The target, a transcriptional repressor (or one domain of it) from a Candidatus Woesearchaeota archaeon, has this sequence: MGRQTSQKKILIDGIMQFNSFFDAYMLHKSISGKSRLSLATTYRFLNSMESEGRIHSYVCNSKKIYSLHEKSHSHFKCEKCGKVKHIKIKNLDFLAGILDDEICHFQIELSGKCSDCKGQDLKPKENHKHIDLSDNL

The starting design is a 72-residue minibinder: SLALIRRRARRRARTIRLPVEDLDTKEETVQDFRLREVRVRARRLSSGHRVIDIEFIFETGLPTQTPFLLAQ

Here is the predicted structure of the unmutated complex.
Amino acid sequence: MGRQTSQKKILIDGIMQFNSFFDAYMLHKSISGKSRLSLATTYRFLNSMESEGRIHSYVCNSKKIYSLHEKSHSHFKCEKCGKVKHIKIKNLDFLAGILDDEICHFQIELSGKCSDCKGQDLKPKENHKHIDLSDNL
Amino acid sequence: SLALIRRRARRRARTIRLPVEDLDTKEETVQDFRLREVRVRARRLSSGHRVIDIEFIFETGLPTQTPFLLAQ
Repeated sequence: MGRQTSQKKILIDGIMQFNSFFDAYMLHKSISGKSRLSLATTYRFLNSMESEGRIHSYVCNSKKIYSLHEKSHSHFKCEKCGKVKHIKIKNLDFLAGILDDEICHFQIELSGKCSDCKGQDLKPKENHKHIDLSDNL
Repeated sequence: SLALIRRRARRRARTIRLPVEDLDTKEETVQDFRLREVRVRARRLSSGHRVIDIEFIFETGLPTQTPFLLAQ
């Protein structure tokens, strides 16, 4: 793999450090110590990933923001075994009235015990889990 | 204010039943969630967007990350 593969890895690693929404400026800033890539190159990479369905973008206040998660795509992480389930929460009415502001976009993450661990006192090491871009790429 | 947001979130999520779909198996279930705690933080993206992080900690599953909400 050539130079472009190394730059691609730096960008992907930077993206994986975000737990929620980010924009191109945030990604560019996060990799600035490891790469001299321009902001324009960062934009082009994000657009390429979006066109391939590997990342999601949203327009808010006429500005583009990104997330690895589709709006309806949530994660349940088991605090005991560390397993992560990919879920969709089908009703979000409980969010109504929490904020006075107009909600542009949202992201939901859950933690708890999976059915395998419910009622058990097993203590597997919990790994910090983030979305693996290879699953989305 | 953050205190008001936390109070409202606590009220709305105290005990909720949510339909959930497992995206790997396609199984749909209704899950009961009993709230134990709510934590609220505000932060701002470099673009100027305001993100309100609301963390719900439910009884059967201790802490639950909340949706990241964007405000105009």

The site includes two target strand edges, around His86 to Lys90 and Cys104 to Ser111, where binder strands pair backbone to backbone. The binder's helix lies over a hydrophobic stretch containing target Phe94, Ile98 and Leu99, and a binder hairpin reaches target Ser20 to Met26. All structures and outcomes here are a model's predictions, plausible but not checked by experiment. Each round makes one mutation in the current lead, the best binder design so far.

## Round 1: Thr60Ser

Binder Thr60 sits in a loop and only grazes target Gly112 and Lys113. With serine, the design comes out ahead in the prediction and becomes the current lead. Ser60 merely brushes target Leu133, but binder Leu62 and Pro67 gain packing against target Phe76 and Phe21, respectively, while a salt bridge to target Lys85 is lost. Removing the methyl group may help the adjoining strand settle.

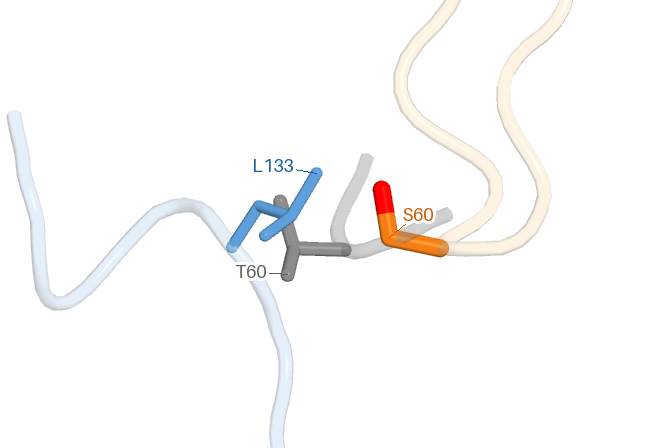
Thr60Ser near target Leu133, with the old side chain in gray, the new one in orange and the target in blue. Here and below, any dashes link polar atoms that lie close in one sampled model; some don't hold up in repeat predictions, and the text doesn't count them.

## Round 2: Ile54Tyr

On the binder's fourth strand, Ile54 makes marginal contact with target Ile98. The predicted effect of tyrosine is strongly negative. No reliable bound arrangement emerges, possibly because the larger, polar-tipped ring does not fit there.

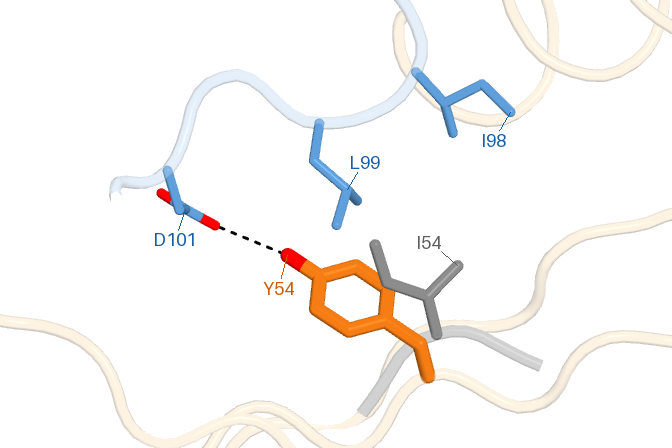
Ile54Tyr beside target Ile98, Leu99 and Asp101.

## Round 3: Ile16Glu

Ile16, on the binder's first strand, rests against target Phe94. The glutamate variant comes out far behind in the prediction. Its placement is uncertain, but a charge is probably a poor substitute for hydrocarbon against this aromatic ring.

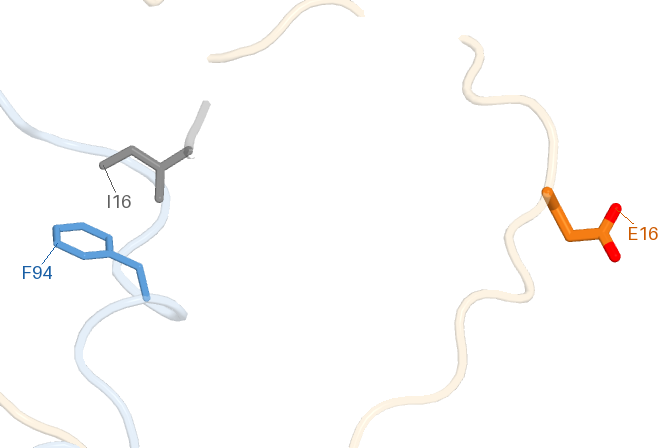
Ile16Glu overlaid on the lead's pose, with target Phe94.

## Round 4: Ile16Lys

Lysine now replaces the same isoleucine next to target Phe94. The predicted effect is again strongly negative, with no dependable binding mode. Since both charges fare badly, the position likely needs a nonpolar side chain.

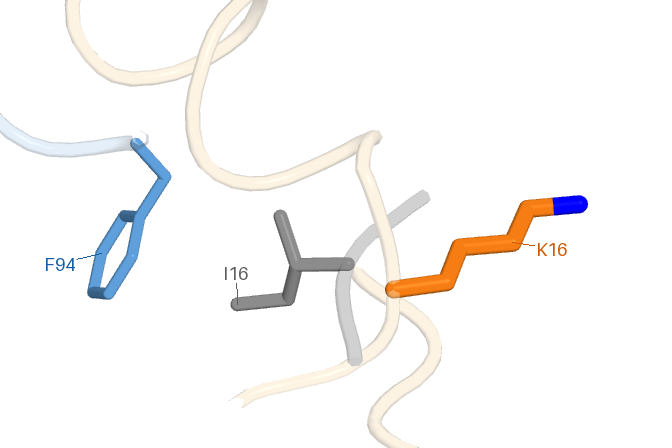
Ile16Lys overlaid on the lead's pose, with target Phe94.

## Round 5: Leu69Met

Leu69, on the binder's fifth strand, nestles among target Phe21, Cys60, Ile65, Cys104 and His105, forming backbone hydrogen bonds with the last two. Methionine comes out behind in the prediction. It keeps those bonds and most of the packing, but no longer packs against target Cys104. Its unbranched chain may fill the pocket less snugly.

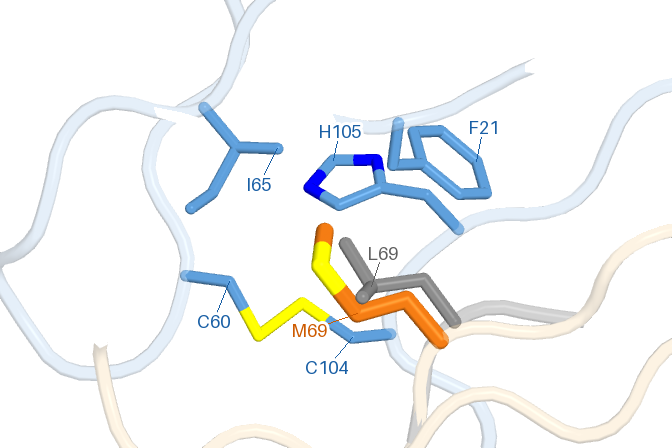
Leu69Met among target Phe21, Cys60, Ile65, Cys104 and His105.

## Round 6: Phe68Asp

The neighboring binder residue, Phe68, lies against target Leu95, Leu99, Ile103 and Phe106. Aspartate has a large negative predicted effect. It holds no stable contact and the binder moves, probably because a short, charged group can neither fill this hydrophobic pocket nor tolerate burial there.

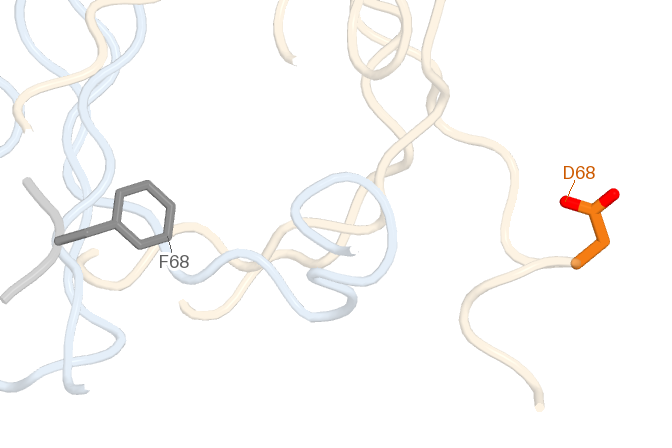
Phe68Asp, with the earlier binder superimposed on the new pose and no target residue near enough to show.

## Round 7: Thr29Trp

Thr29, on the binder's second strand, has no persistent target partner. Tryptophan puts the design behind in the prediction. The ring skims target Lys85 and Ile87, the binder shifts, and its Gln65 loses backbone pairing with target Glu109. The added bulk seems to disturb more than it contributes.

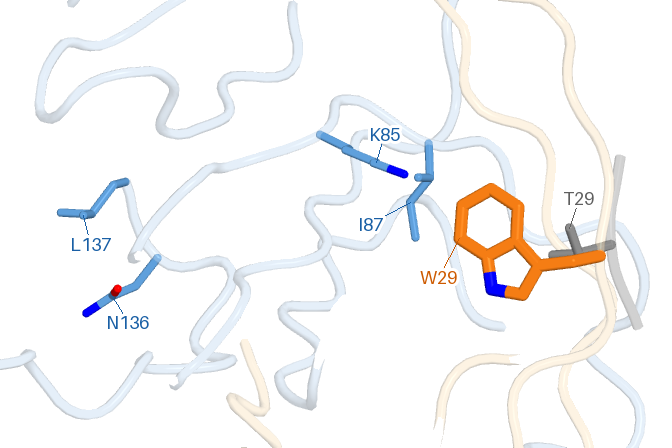
Thr29Trp near target Lys85, Ile87, Asn136 and Leu137.

## Round 8: Ile5Leu

In the binder's helix, Ile5 leans on target Leu99. Its isomer leucine comes out far behind in the prediction, and the variant cannot be placed with confidence. Side-chain shape may matter, but the contacts do not explain so large an effect.

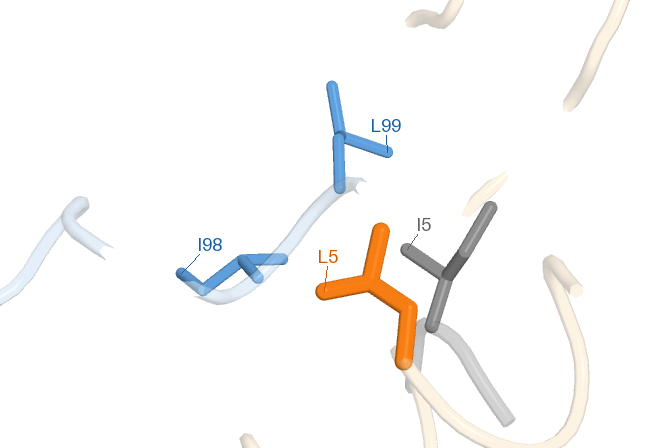
Ile5Leu overlaid on the lead's pose, with target Ile98 and Leu99.

## Round 9: Leu69Gly

This mutation removes the binder side chain seated among target Phe21, Cys60, Ile65, Cys104 and His105. The predicted effect is strongly negative. No well-defined complex results; glycine presumably empties the pocket and loosens the strand as well.

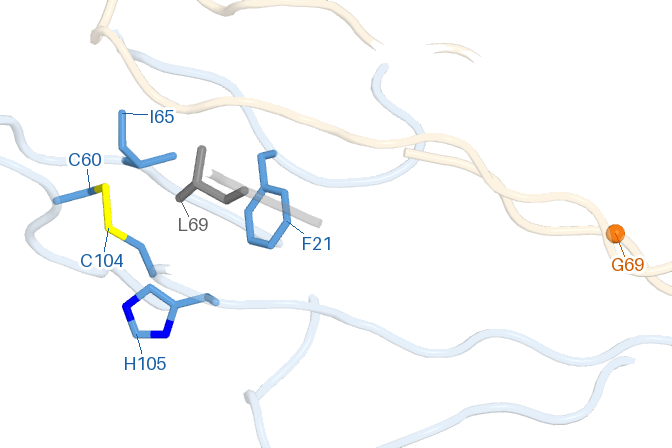
Leu69Gly overlaid on the lead's pose, with target Phe21, Cys60, Ile65, Cys104 and His105.

## Round 10: Pro67Met

Binder Pro67, on the fifth strand, touches target Ser20, Phe21 and Gln107 and pairs with the Gln107 backbone. Methionine leaves the design far behind in the prediction. Only a glancing contact with target Gln107 remains at this position, and the binder's helix loses contacts with target Ile98, Leu99 and Asp100. Proline's compact ring may seat the strand in a way that a long, flexible chain cannot.

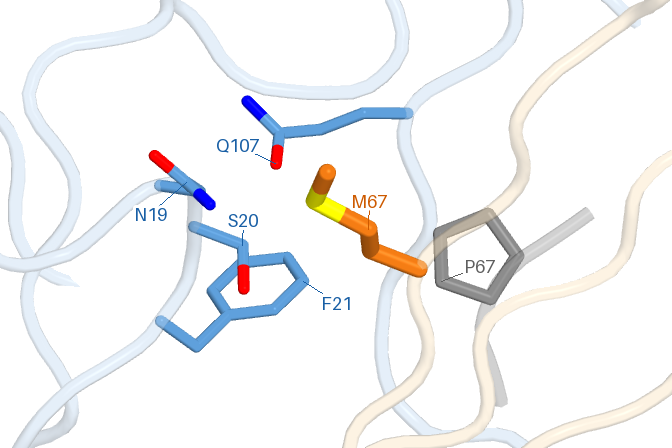
Pro67Met near target Asn19, Ser20, Phe21 and Gln107.

## Round 11: Thr66Val

On the same binder strand, Thr66 contacts target Ile108. The predicted effect of valine is positive, and this variant becomes the current lead. Val66 keeps that contact and adds target Leu95. Exchanging a hydroxyl for a methyl preserves the branched shape and likely suits these nonpolar neighbors better.

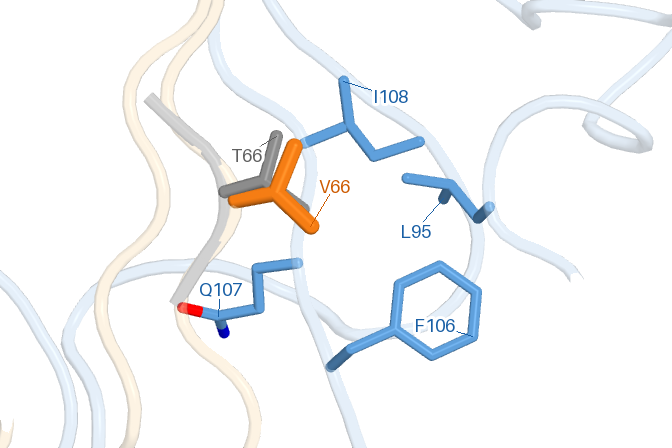
Thr66Val with target Leu95, Phe106, Gln107 and Ile108.

## Round 12: Leu45Phe

Leu45, on the binder's third strand, fits among target Phe21, Phe22, Met26 and Ile65. Phenylalanine comes out behind in the prediction. It retains only target Phe21 and Met26, and binder Ser46 and Ser47 lose their backbone hydrogen bonds to target Asp23. The bulkier ring may push that loop out of position.

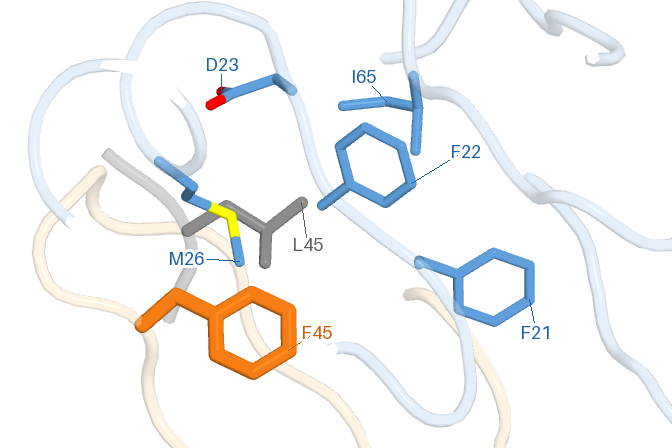
Leu45Phe among target Phe21, Phe22, Asp23, Met26 and Ile65.

## Round 13: Leu69Ala

Alanine trims binder Leu69 to a methyl group in the pocket lined by target Phe21, Cys60, Ile65, Cys104 and His105. In the prediction, it falls far behind. Ala69 has no lasting contact, the binder shifts, and its Leu45 parts from target Phe21. Together with methionine and glycine, this suggests that the pocket needs both leucine's volume and its shape.

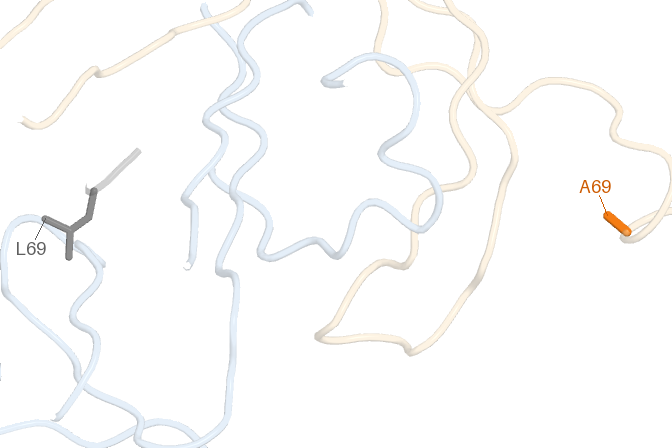
Leu69Ala, with the earlier binder superimposed on the new pose and no target residue within range.

## Round 14: Ser46Tyr

Binder loop residue Ser46 lies against target Tyr25, and its backbone hydrogen-bonds to target Asp23. Tyrosine has a strongly negative predicted effect. Yet it keeps both interactions, adds packing with target Met26 and Lys29, and hydrogen-bonds to that lysine. The contacts leave this result unexplained.

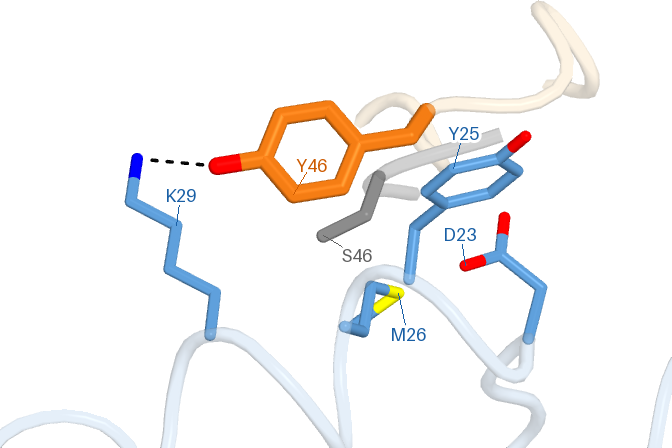
Ser46Tyr beside target Asp23, Tyr25, Met26 and Lys29.

## Round 15: Leu45Gly

Glycine removes the binder side chain that meets target Phe21, Phe22, Met26 and Ile65. The variant comes out far behind in the prediction. Gly45 makes no stable contact, and binder Arg43 and Ser46 lose hydrogen bonds to the target. With phenylalanine also behind, a medium-sized hydrophobic residue appears to anchor this region best.

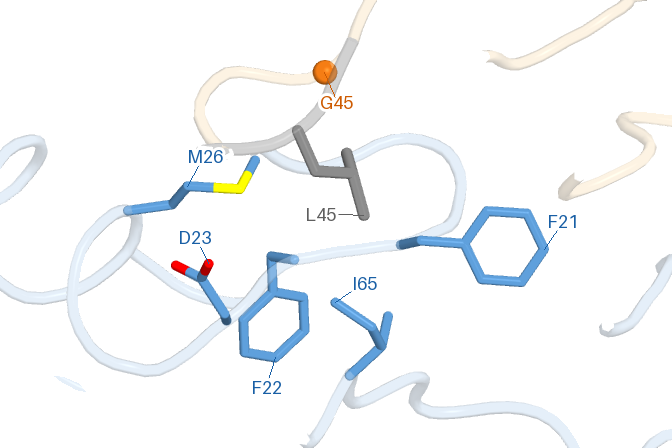
Leu45Gly with target Phe21, Phe22, Asp23, Met26 and Ile65.

## Round 16: Leu23Glu

Just past the binder's first strand, Leu23 covers target His73, His86, Ile87 and Lys88 and pairs with the His86 backbone. For glutamate, the predicted effect is large and negative. The pairing and most packing survive, and the contact with target His73 becomes a hydrogen bond. That bond may not repay the cost of partly burying a charge.

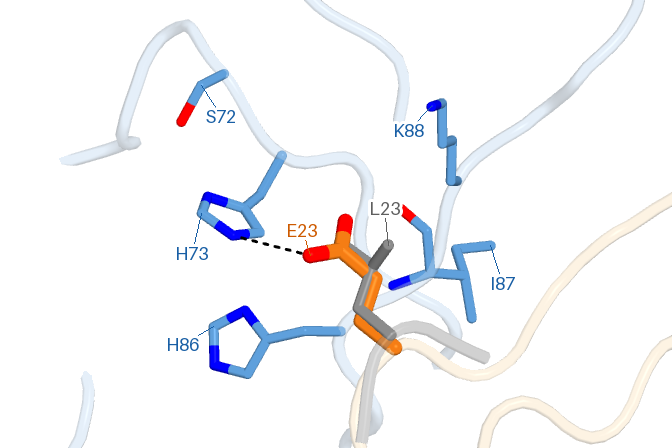
Leu23Glu near target Ser72, His73, His86, Ile87 and Lys88.

## Round 17: Glu21Pro

Binder Glu21, on the first strand, pairs with the backbone of target Lys88 and rests against target Lys90. Proline lands far behind in the prediction. Both contacts vanish, the binder moves, and its Pro19 separates from target Lys90 and Asn91. Proline lacks a backbone amide hydrogen, which probably breaks the strand pairing here.

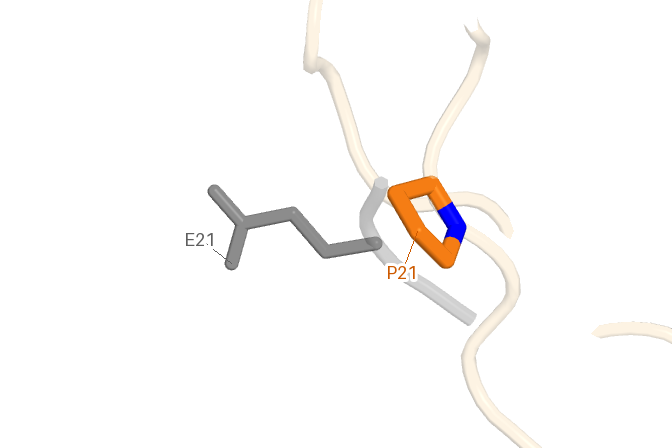
Glu21Pro, with the earlier binder superimposed on the new pose and no target residue close enough to appear.

## Round 18: Pro67Ser

Serine replaces the binder proline that contacts target Ser20, Phe21 and Gln107. The predicted effect is negative. Ser67 still touches target Phe21 and keeps the backbone bond to target Gln107, but loses the other packing. A small residue seems less disruptive than methionine, without matching the ring's fit.

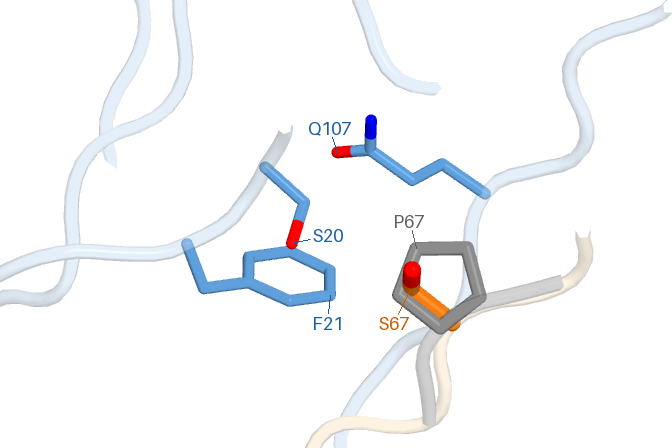
Pro67Ser with target Ser20, Phe21 and Gln107.

## Round 19: Pro63Val

Early in the binder's fifth strand, Pro63 forms a backbone hydrogen bond with target Ser111. Valine comes out ahead in the prediction and joins the current lead. The contact is unchanged, so the gain may instead reflect valine's preference for an extended strand.

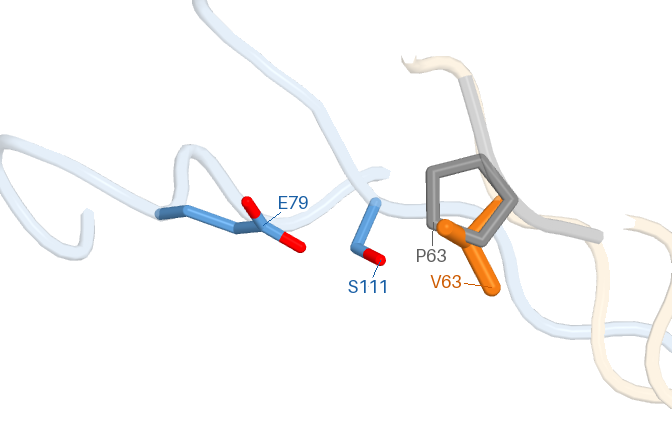
Pro63Val near target Glu79 and Ser111.

## The resulting design

The best design overall carries Thr60Ser, Pro63Val and Thr66Val. It comes out far ahead of the start in the prediction, with a confidently modelled interface.

Its sequence is: SLALIRRRARRRARTIRLPVEDLDTKEETVQDFRLREVRVRARRLSSGHRVIDIEFIFESGLVTQVPFLLAQ

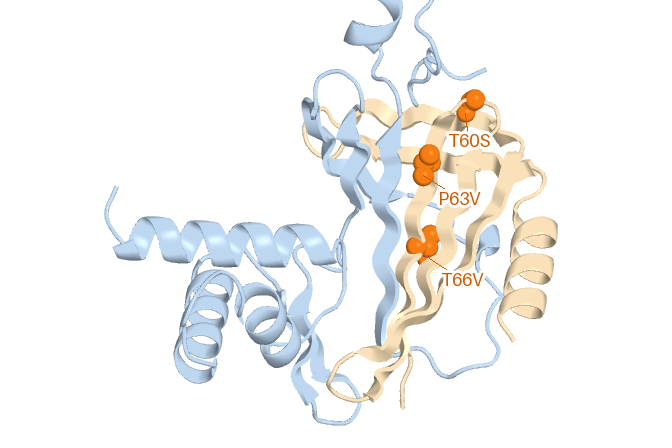
The whole final complex, with the target in pale blue, the binder in pale orange and side chains that differ from the start as orange spheres.

## What this target wants from a binder

The predictions favor a binder that pairs with both target strand edges and fills the adjacent pockets with closely fitting hydrophobic side chains. On the binder's fifth strand, that means Val66 against target Leu95 and Ile108, Pro67 against target Phe21 and Gln107, aromatic Phe68 among target Leu95, Leu99, Ile103 and Phe106, and Leu69 in the pocket by target Cys60 and Ile65. Strand-forming valine is preferred at binder position 63, and serine over threonine at 60.

Elsewhere, the predictions favor branched aliphatic residues in the binder: Ile5 on target Leu99, Ile16 on target Phe94, Leu23 by target His73 and His86, and Leu45 by target Phe21 and Met26.

They disfavor the charges tried at binder positions 16, 23 and 68, proline at 21, larger aromatic residues at 29, 45, 46 and 54, truncation at 45 and 69, and replacing the ring at 67. Even conservative exchanges at 5 and 69 come out behind, so fit appears to matter as well as hydrophobicity, and extra contacts alone do not ensure a better predicted design.